# Nanobody variants against a DUF2969 domain-containing protein

The target was a DUF2969 domain-containing protein from Streptococcaceae: MSKKKDTEIEVIDTKTGVQVKSGKKIIADINEENGSFVVVASGKELAVTRNFADAMEEAIKAYNLGA

The starting nanobody, numbered sequentially along its chain, was: EVQLVESGGGVVQPGGSLRLSCAASGFTFSNNFMYWYRQAAGIERELIASIISRFEIRYVKSVKGRFTISRDNSENTMYLQMNSLRAEDTGLYYCAKTEENTYFPDGPSPEDIAYWGQGTLVTVSS

In silico complex, binder last:
């Protein structure tokens, strides 16, 4: 069973923010815009948050619900 | 090869300040999560400050407001500015890195760390 590895979340810096991955799958992009963080998954804006930790929670929550 | 080298430790009186440096090499510094840990005698290493991405910096309660983590990507160096030092801050200070940039909501435990520096000793004594 490798469920633990499949749920590991990795973060890769980009020019405008970060890319969030679970294994090889890109589950969201989080971009900093005007002091806020915009969470984008599957080409759609999921959330706008005031801090990075909340953006990460939104990305992970959306991935877990759609998995 | 990944190398982390701490410096800047020393002896200081309570209320004093020190600035620690962690010189890094062997990886793309700007893209990596970096951590400061400390170890007092008889205690396990404890996470005290983190740079998760360029957007998120965390501190444990005991150092919040007194310590400031930062980094200079042009020099591949992470810093820990320690102000208002107390006797309880005495210990070995380590910079640390995980193998991958894995997101740990509560911070990595020492077992999750792949690379440690040698440590730099901070002694706060009256």
């Amino acid at each position: 069973m490798s469920k633990k590895k499949d749920t590991e979340i990795e973060v890769i810096d980009t020019k405008t923010g970060v890319q969030v991955k679970s294994g090889k799958k890109i589950i969201a992009d989080i971009n900093e815009e005007n002091g806020s963080f915009v969470v984008v998954a599957s080409g759609k804006e999921l959330a706008v948050t005031r801090n990075f930790a909340d953006a990460m929670e939104e990305a992970i929550k959306a991935y877990n619900l759609g998995a | 090869e990944v190398q982390l080298v701490e410096s800047g430790g020393g002896v200081v009186q309570p209320g004093g300040s020190l600035r620690l440096s962690c010189a890094a090499s062997g990886f793309t510094f700007s893209n990596n999560f970096m951590y400061w840990y400390r170890q007092a005698a008889g205690i396990e290493r404890e996470l005290i400050a983190s740079i998760i991405s360029r957007f998120e910096i965390r501190y444990v309660k005991s150092v919040k407001g007194r310590f400031t983590i930062s980094r200079d990507n042009s020099e591949n160096t992470m810093y820990l500015q320690m102000n208002s030092l107390r006797a309880e801050d005495t210990g070995l200070y380590y910079c640390a890195k995980t193998e991958e940039n894995t997101y740990f909501p509560d911070g990595p435990s020492p077992e999750d760390i792949a690379y440690w520096g040698q440590g730099t000793l901070v002694t706060v004594s009256s």

All structures and binding outcomes here are predictions, with no experimental measurements behind them.

Trial 1. Leucine went in place of Phe33, a CDR1 residue that rested against the target's Val11. The mutation was predicted to impair binding relative to the starting design, which remained the baseline. The variant could not be placed reliably on the target; leucine may have covered Val11 less well than the broad ring.

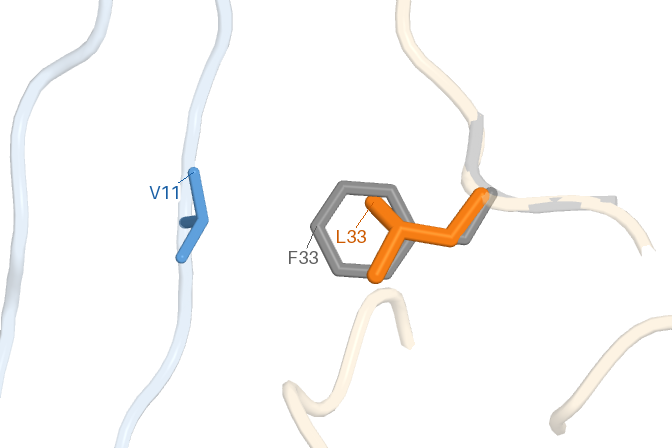
Leucine (orange) in place of Phe33 (gray), laid onto the earlier pose, with target Val11 (blue). Dashes in these pictures mark polar contacts in a single prediction; the discussion ignores those that don't recur across predictions.

Trial 2. Leucine was tried in place of Glu56 in CDR2, which lay against the target's helical residues Phe52 and Ala53. The variant ranked lower. Its position on the target was uncertain, but hydrophobic neighbors were apparently not enough to favor a hydrophobic replacement.

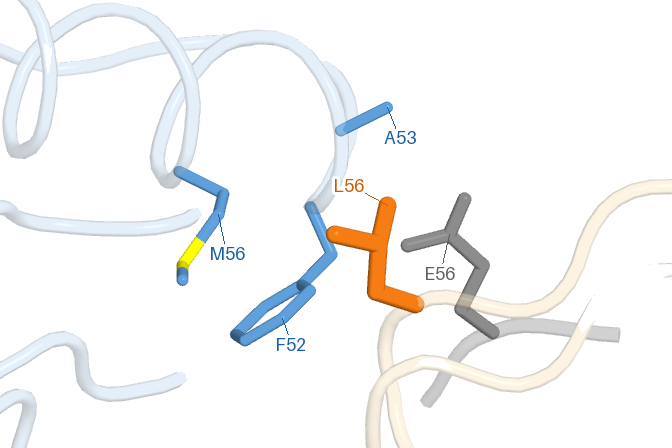
Leucine in place of Glu56, with target Phe52, Ala53 and Met56.

Trial 3. Threonine took the place of Arg54 in CDR2, which hydrogen-bonded to the target's loop backbone at Thr14, Lys15 and Gly17. This was computed to be unfavorable. No dependable complex emerged, and threonine was probably too short to reach that loop.

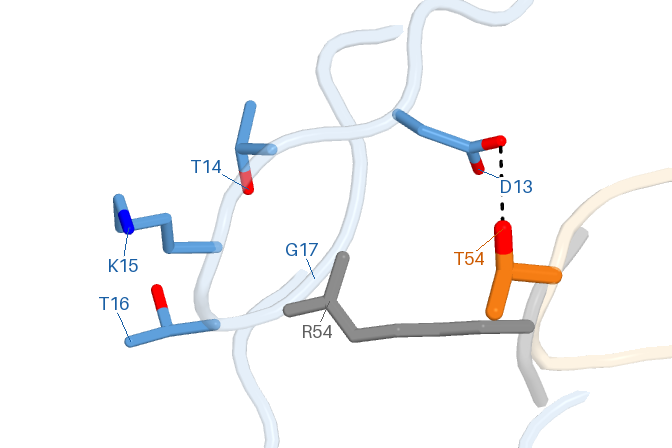
Threonine in place of Arg54, with target residues Asp13 through Gly17.

Trial 4. Asparagine went in place of Phe55, whose ring reached from CDR2 to the target's Gly17, Val18, Glu32, Phe37 and Phe52. By the model, the variant was less likely to bind. Its placement was unresolved, though a small polar amide would plausibly suit this largely hydrophobic pocket poorly.

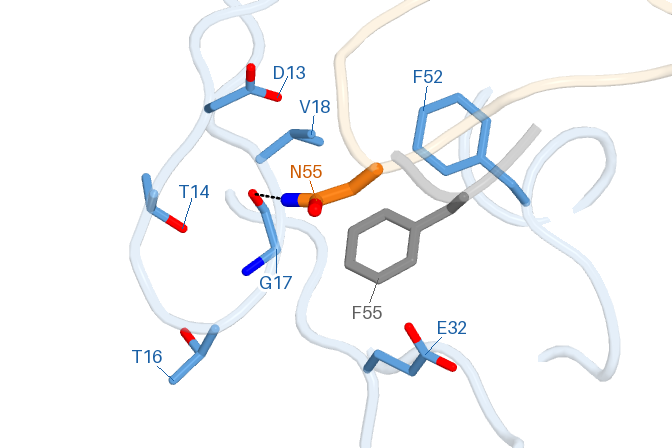
Asparagine in place of Phe55, with target residues including Gly17, Val18, Glu32 and Phe52.

Trial 5. Histidine was put in place of Asn31 in CDR1, which only grazed the target's Asp13. The design ranked lower. There was no trustworthy structure to explain why, although the ring may have been too bulky here.

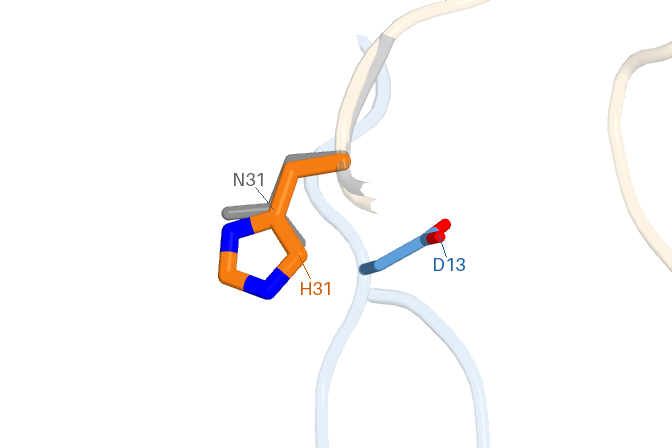
Histidine in place of Asn31, laid onto the earlier pose, with target Asp13.

Trial 6. Serine took the place of Tyr103 in CDR3, which shared a backbone hydrogen bond with the target's Ile9 and lay against Ile9, Met56 and Ile60. The mutation was predicted to impair binding, and the model settled on no clear arrangement. Serine could in principle keep the backbone bond, so the likelier loss was the ring's hydrophobic contact.

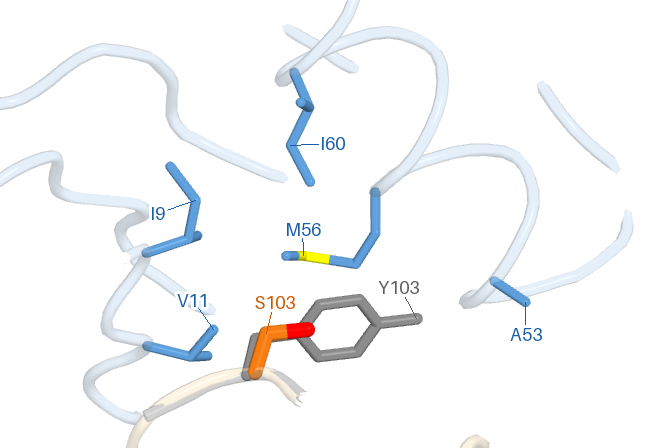
Serine in place of Tyr103, laid onto the earlier pose, with target residues including Ile9, Met56 and Ile60.

Trial 7. Isoleucine went in place of Thr102 in CDR3, which brushed the target's Ile9 and Glu10. This was computed to be favorable, and the variant became the baseline. Ile102 lay against the target's Glu8 and Glu10, while the binder's Arg54 lost its hydrogen bond to Gly17. The larger nonpolar side chain probably fitted better along the carbon stems of the two glutamates.

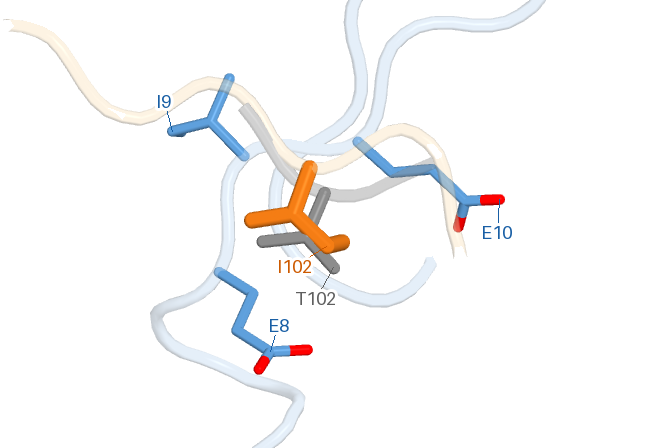
Isoleucine in place of Thr102, with target Glu8, Ile9 and Glu10.

Trial 8. Histidine was tried in place of Arg54, which now formed a salt bridge with the target's Asp13 and a hydrogen bond to the Thr14 backbone. The variant was less likely to bind, by the model. His54 made neither interaction and simply leaned on the target's Gly17. Like threonine, it presumably lacked the reach and positive charge of arginine.

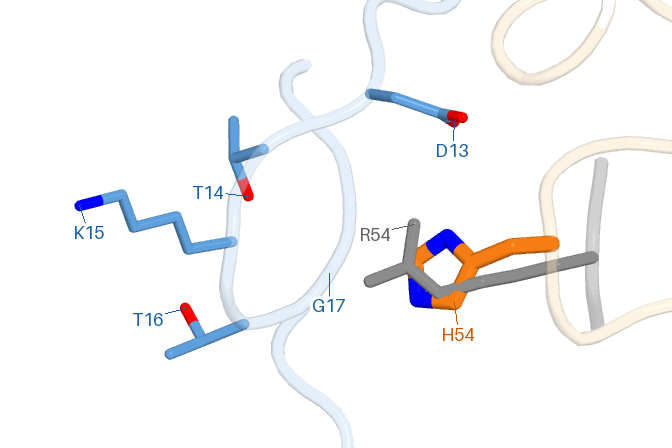
Histidine in place of Arg54, with target residues Asp13 through Gly17.

Trial 9. Lysine took the place of Glu100, a CDR3 residue whose negative charge sat near that of the target's Glu10. The mutation was predicted to improve binding and joined Ile102 in the baseline. Lys100 made only glancing contact with Glu10, so relief of repulsion was a likelier cause than any direct bond.

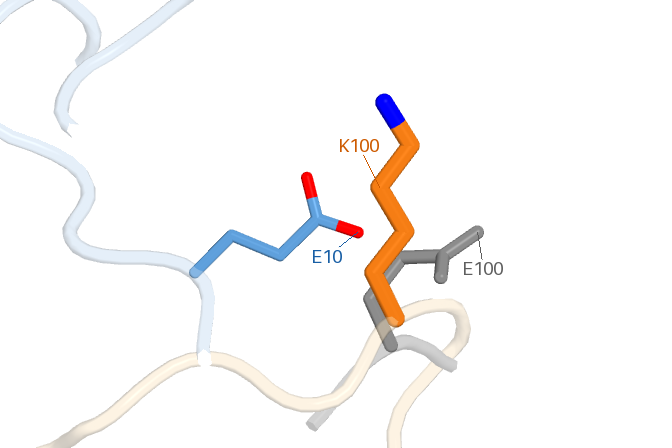
Lysine in place of Glu100, with target Glu10.

Trial 10. Valine went in place of Phe55, which still occupied the target pocket around Val18, Phe37 and Phe52. The design ranked far lower. Val55 only skimmed the target's Asp13, Gly17 and Val18, and the nanobody shifted. Among other changes, its Phe33 reached the target's Ile9, while its Asn101 lost a backbone hydrogen bond with Val11. Valine seemed too small to fill the pocket, despite being hydrophobic.

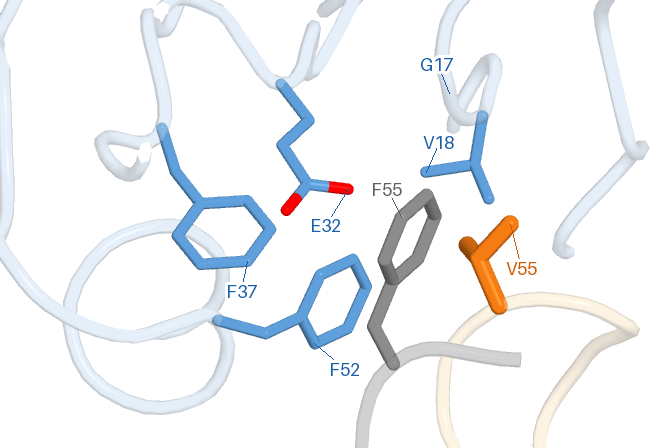
Valine in place of Phe55, with target Gly17, Val18, Glu32, Phe37 and Phe52.

Trial 11. Aspartate was put in place of Lys100, which lightly touched the target's Glu10. This was computed to be strongly unfavorable. The complex could not be modelled with confidence, but the result agreed with trial 9 in suggesting that Glu10 repelled an acid here.

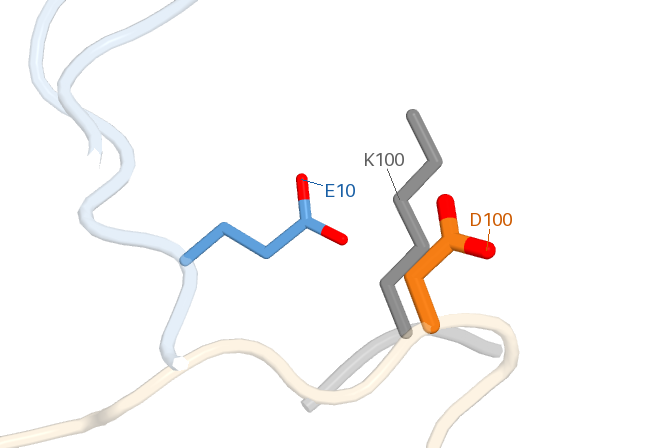
Aspartate in place of Lys100, laid onto the earlier pose, with target Glu10.

Trial 12. Histidine took the place of Asn101 in CDR3, whose backbone hydrogen-bonded to that of the target's Val11. By the model, the variant was much less likely to bind, and it had no reliable placement. A backbone contact did not by itself explain the side-chain preference; the ring may have disturbed the loop's fit.

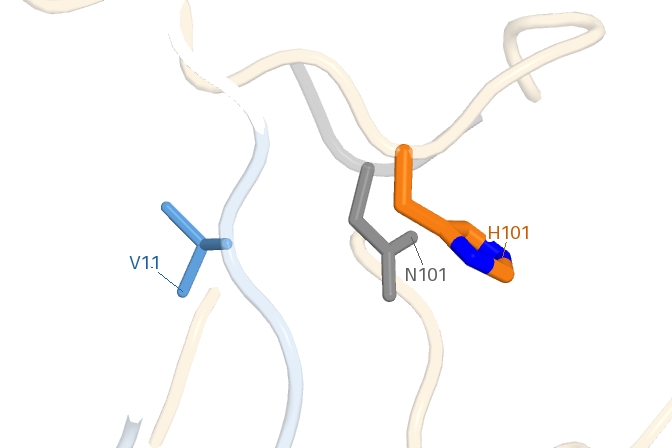
Histidine in place of Asn101, laid onto the earlier pose, with target Val11.

Trial 13. Threonine was tried in place of Asn31, which by now sat against the target's Asp13. The design ranked higher, and Thr31 was carried forward with Lys100 and Ile102. Threonine touched the same target residue, so the contacts left the gain unexplained.

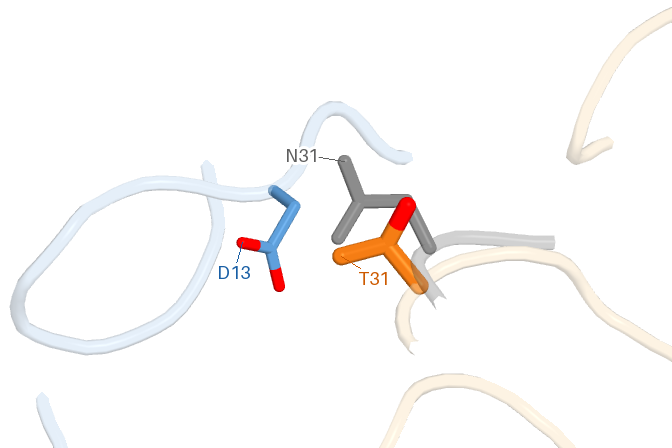
Threonine in place of Asn31, with target Asp13.

Trial 14. Histidine went in place of Thr31, the new neighbor of the target's Asp13. The mutation was predicted to impair binding severely. His31 left Asp13 for the target's Glu10 and Ile12, hydrogen-bonding to Glu10, and the binder's Arg54 regained its bond to Gly17. Those added bonds did not account for the outcome, which, with trial 5, suggested a preference for a compact side chain.

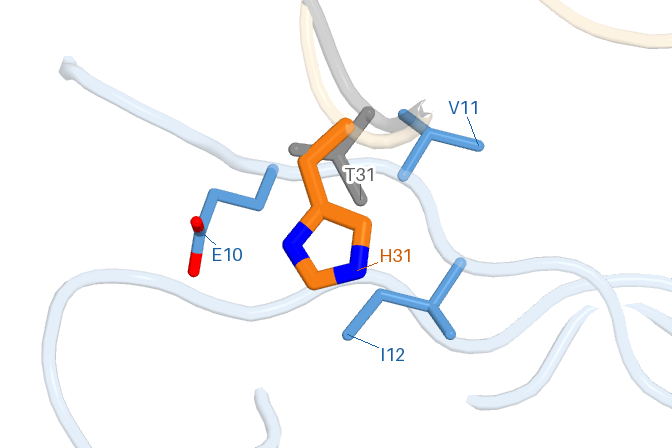
Histidine in place of Thr31, with the old binder laid onto the new pose beside target Glu10, Val11 and Ile12.

Trial 15. Tyrosine was put in place of Phe55, which contacted the target's Gly17, Val18, Glu32, Phe37 and Phe52. Predicted binding was essentially unchanged, and the baseline kept phenylalanine. Tyr55 retained all those neighbors except Val18, suggesting that the aromatic ring mattered and the hydroxyl brought no net benefit.

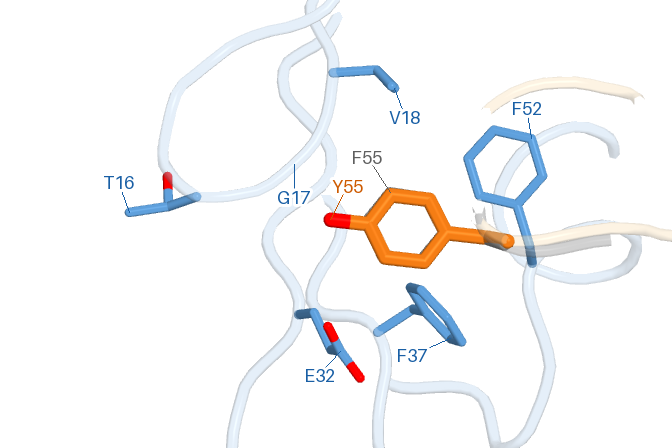
Tyrosine in place of Phe55, with target residues including Gly17, Val18, Glu32, Phe37 and Phe52.

Trial 16. Tryptophan took the place of Glu56, which still lay against the target's Phe52 and Ala53. The variant ranked far lower. Trp56 met Phe52 and Met56 of the target, and the nanobody moved. It gained contacts with the target's Glu8 and Ile9, but its Thr31, Ser53 and Lys100 came away from Asp13, Phe52 and Glu10, respectively. The large ring probably could not fit without displacing the rest of the interface.

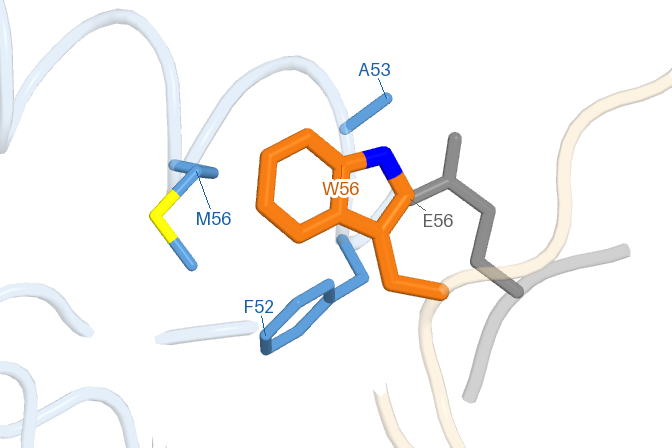
Tryptophan in place of Glu56, with target Phe52, Ala53 and Met56.

Trial 17. Tyrosine was tried in place of Glu56, beside the same target residues, Phe52 and Ala53. The mutation was computed to be highly unfavorable, and the baseline stood. No convincing bound arrangement was found. Together with leucine and tryptophan, this suggested that the site preferred a flexible, charged side chain to hydrophobic bulk.

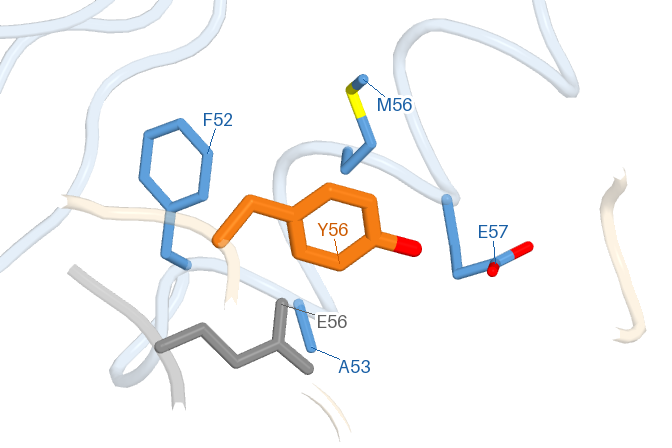
Tyrosine in place of Glu56, with target Phe52, Ala53, Met56 and Glu57.

The best design overall carried threonine in place of Asn31, lysine in place of Glu100 and isoleucine in place of Thr102. It ranked far higher than the start, although its interface was predicted with only moderate confidence.

Its sequence was: EVQLVESGGGVVQPGGSLRLSCAASGFTFSTNFMYWYRQAAGIERELIASIISRFEIRYVKSVKGRFTISRDNSENTMYLQMNSLRAEDTGLYYCAKTEKNIYFPDGPSPEDIAYWGQGTLVTVSS

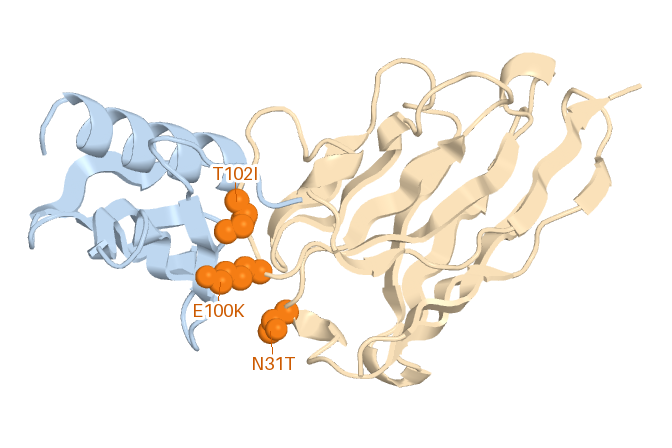
The final complex, with the target pale blue, the binder pale orange and the side chains that differ from the start as orange spheres.

The predictions favored a binder that engaged this target mainly through CDR2 and CDR3. In CDR2, they called for phenylalanine or tyrosine at 55 in the pocket by the target's Phe37 and Phe52, arginine at 54 to reach Asp13 and the adjoining loop, and glutamate at 56 against the helix. In CDR3, they favored Asn101 and Tyr103, whose backbones paired with the target's strand at Val11 and Ile9, with the tyrosine also covering Met56 and Ile60. Near the target's acidic Glu10, nonpolar isoleucine at 102 and positive lysine at 100 were preferred. CDR1 did best with Phe33 on the target's Val11 and a compact threonine at 31 beside Asp13.

The predictions argued against acids at 100, histidine at 31 or 101, shorter residues at 54, hydrophobic or aromatic residues at 56, and smaller, nonaromatic replacements for the rings at 33, 55 and 103.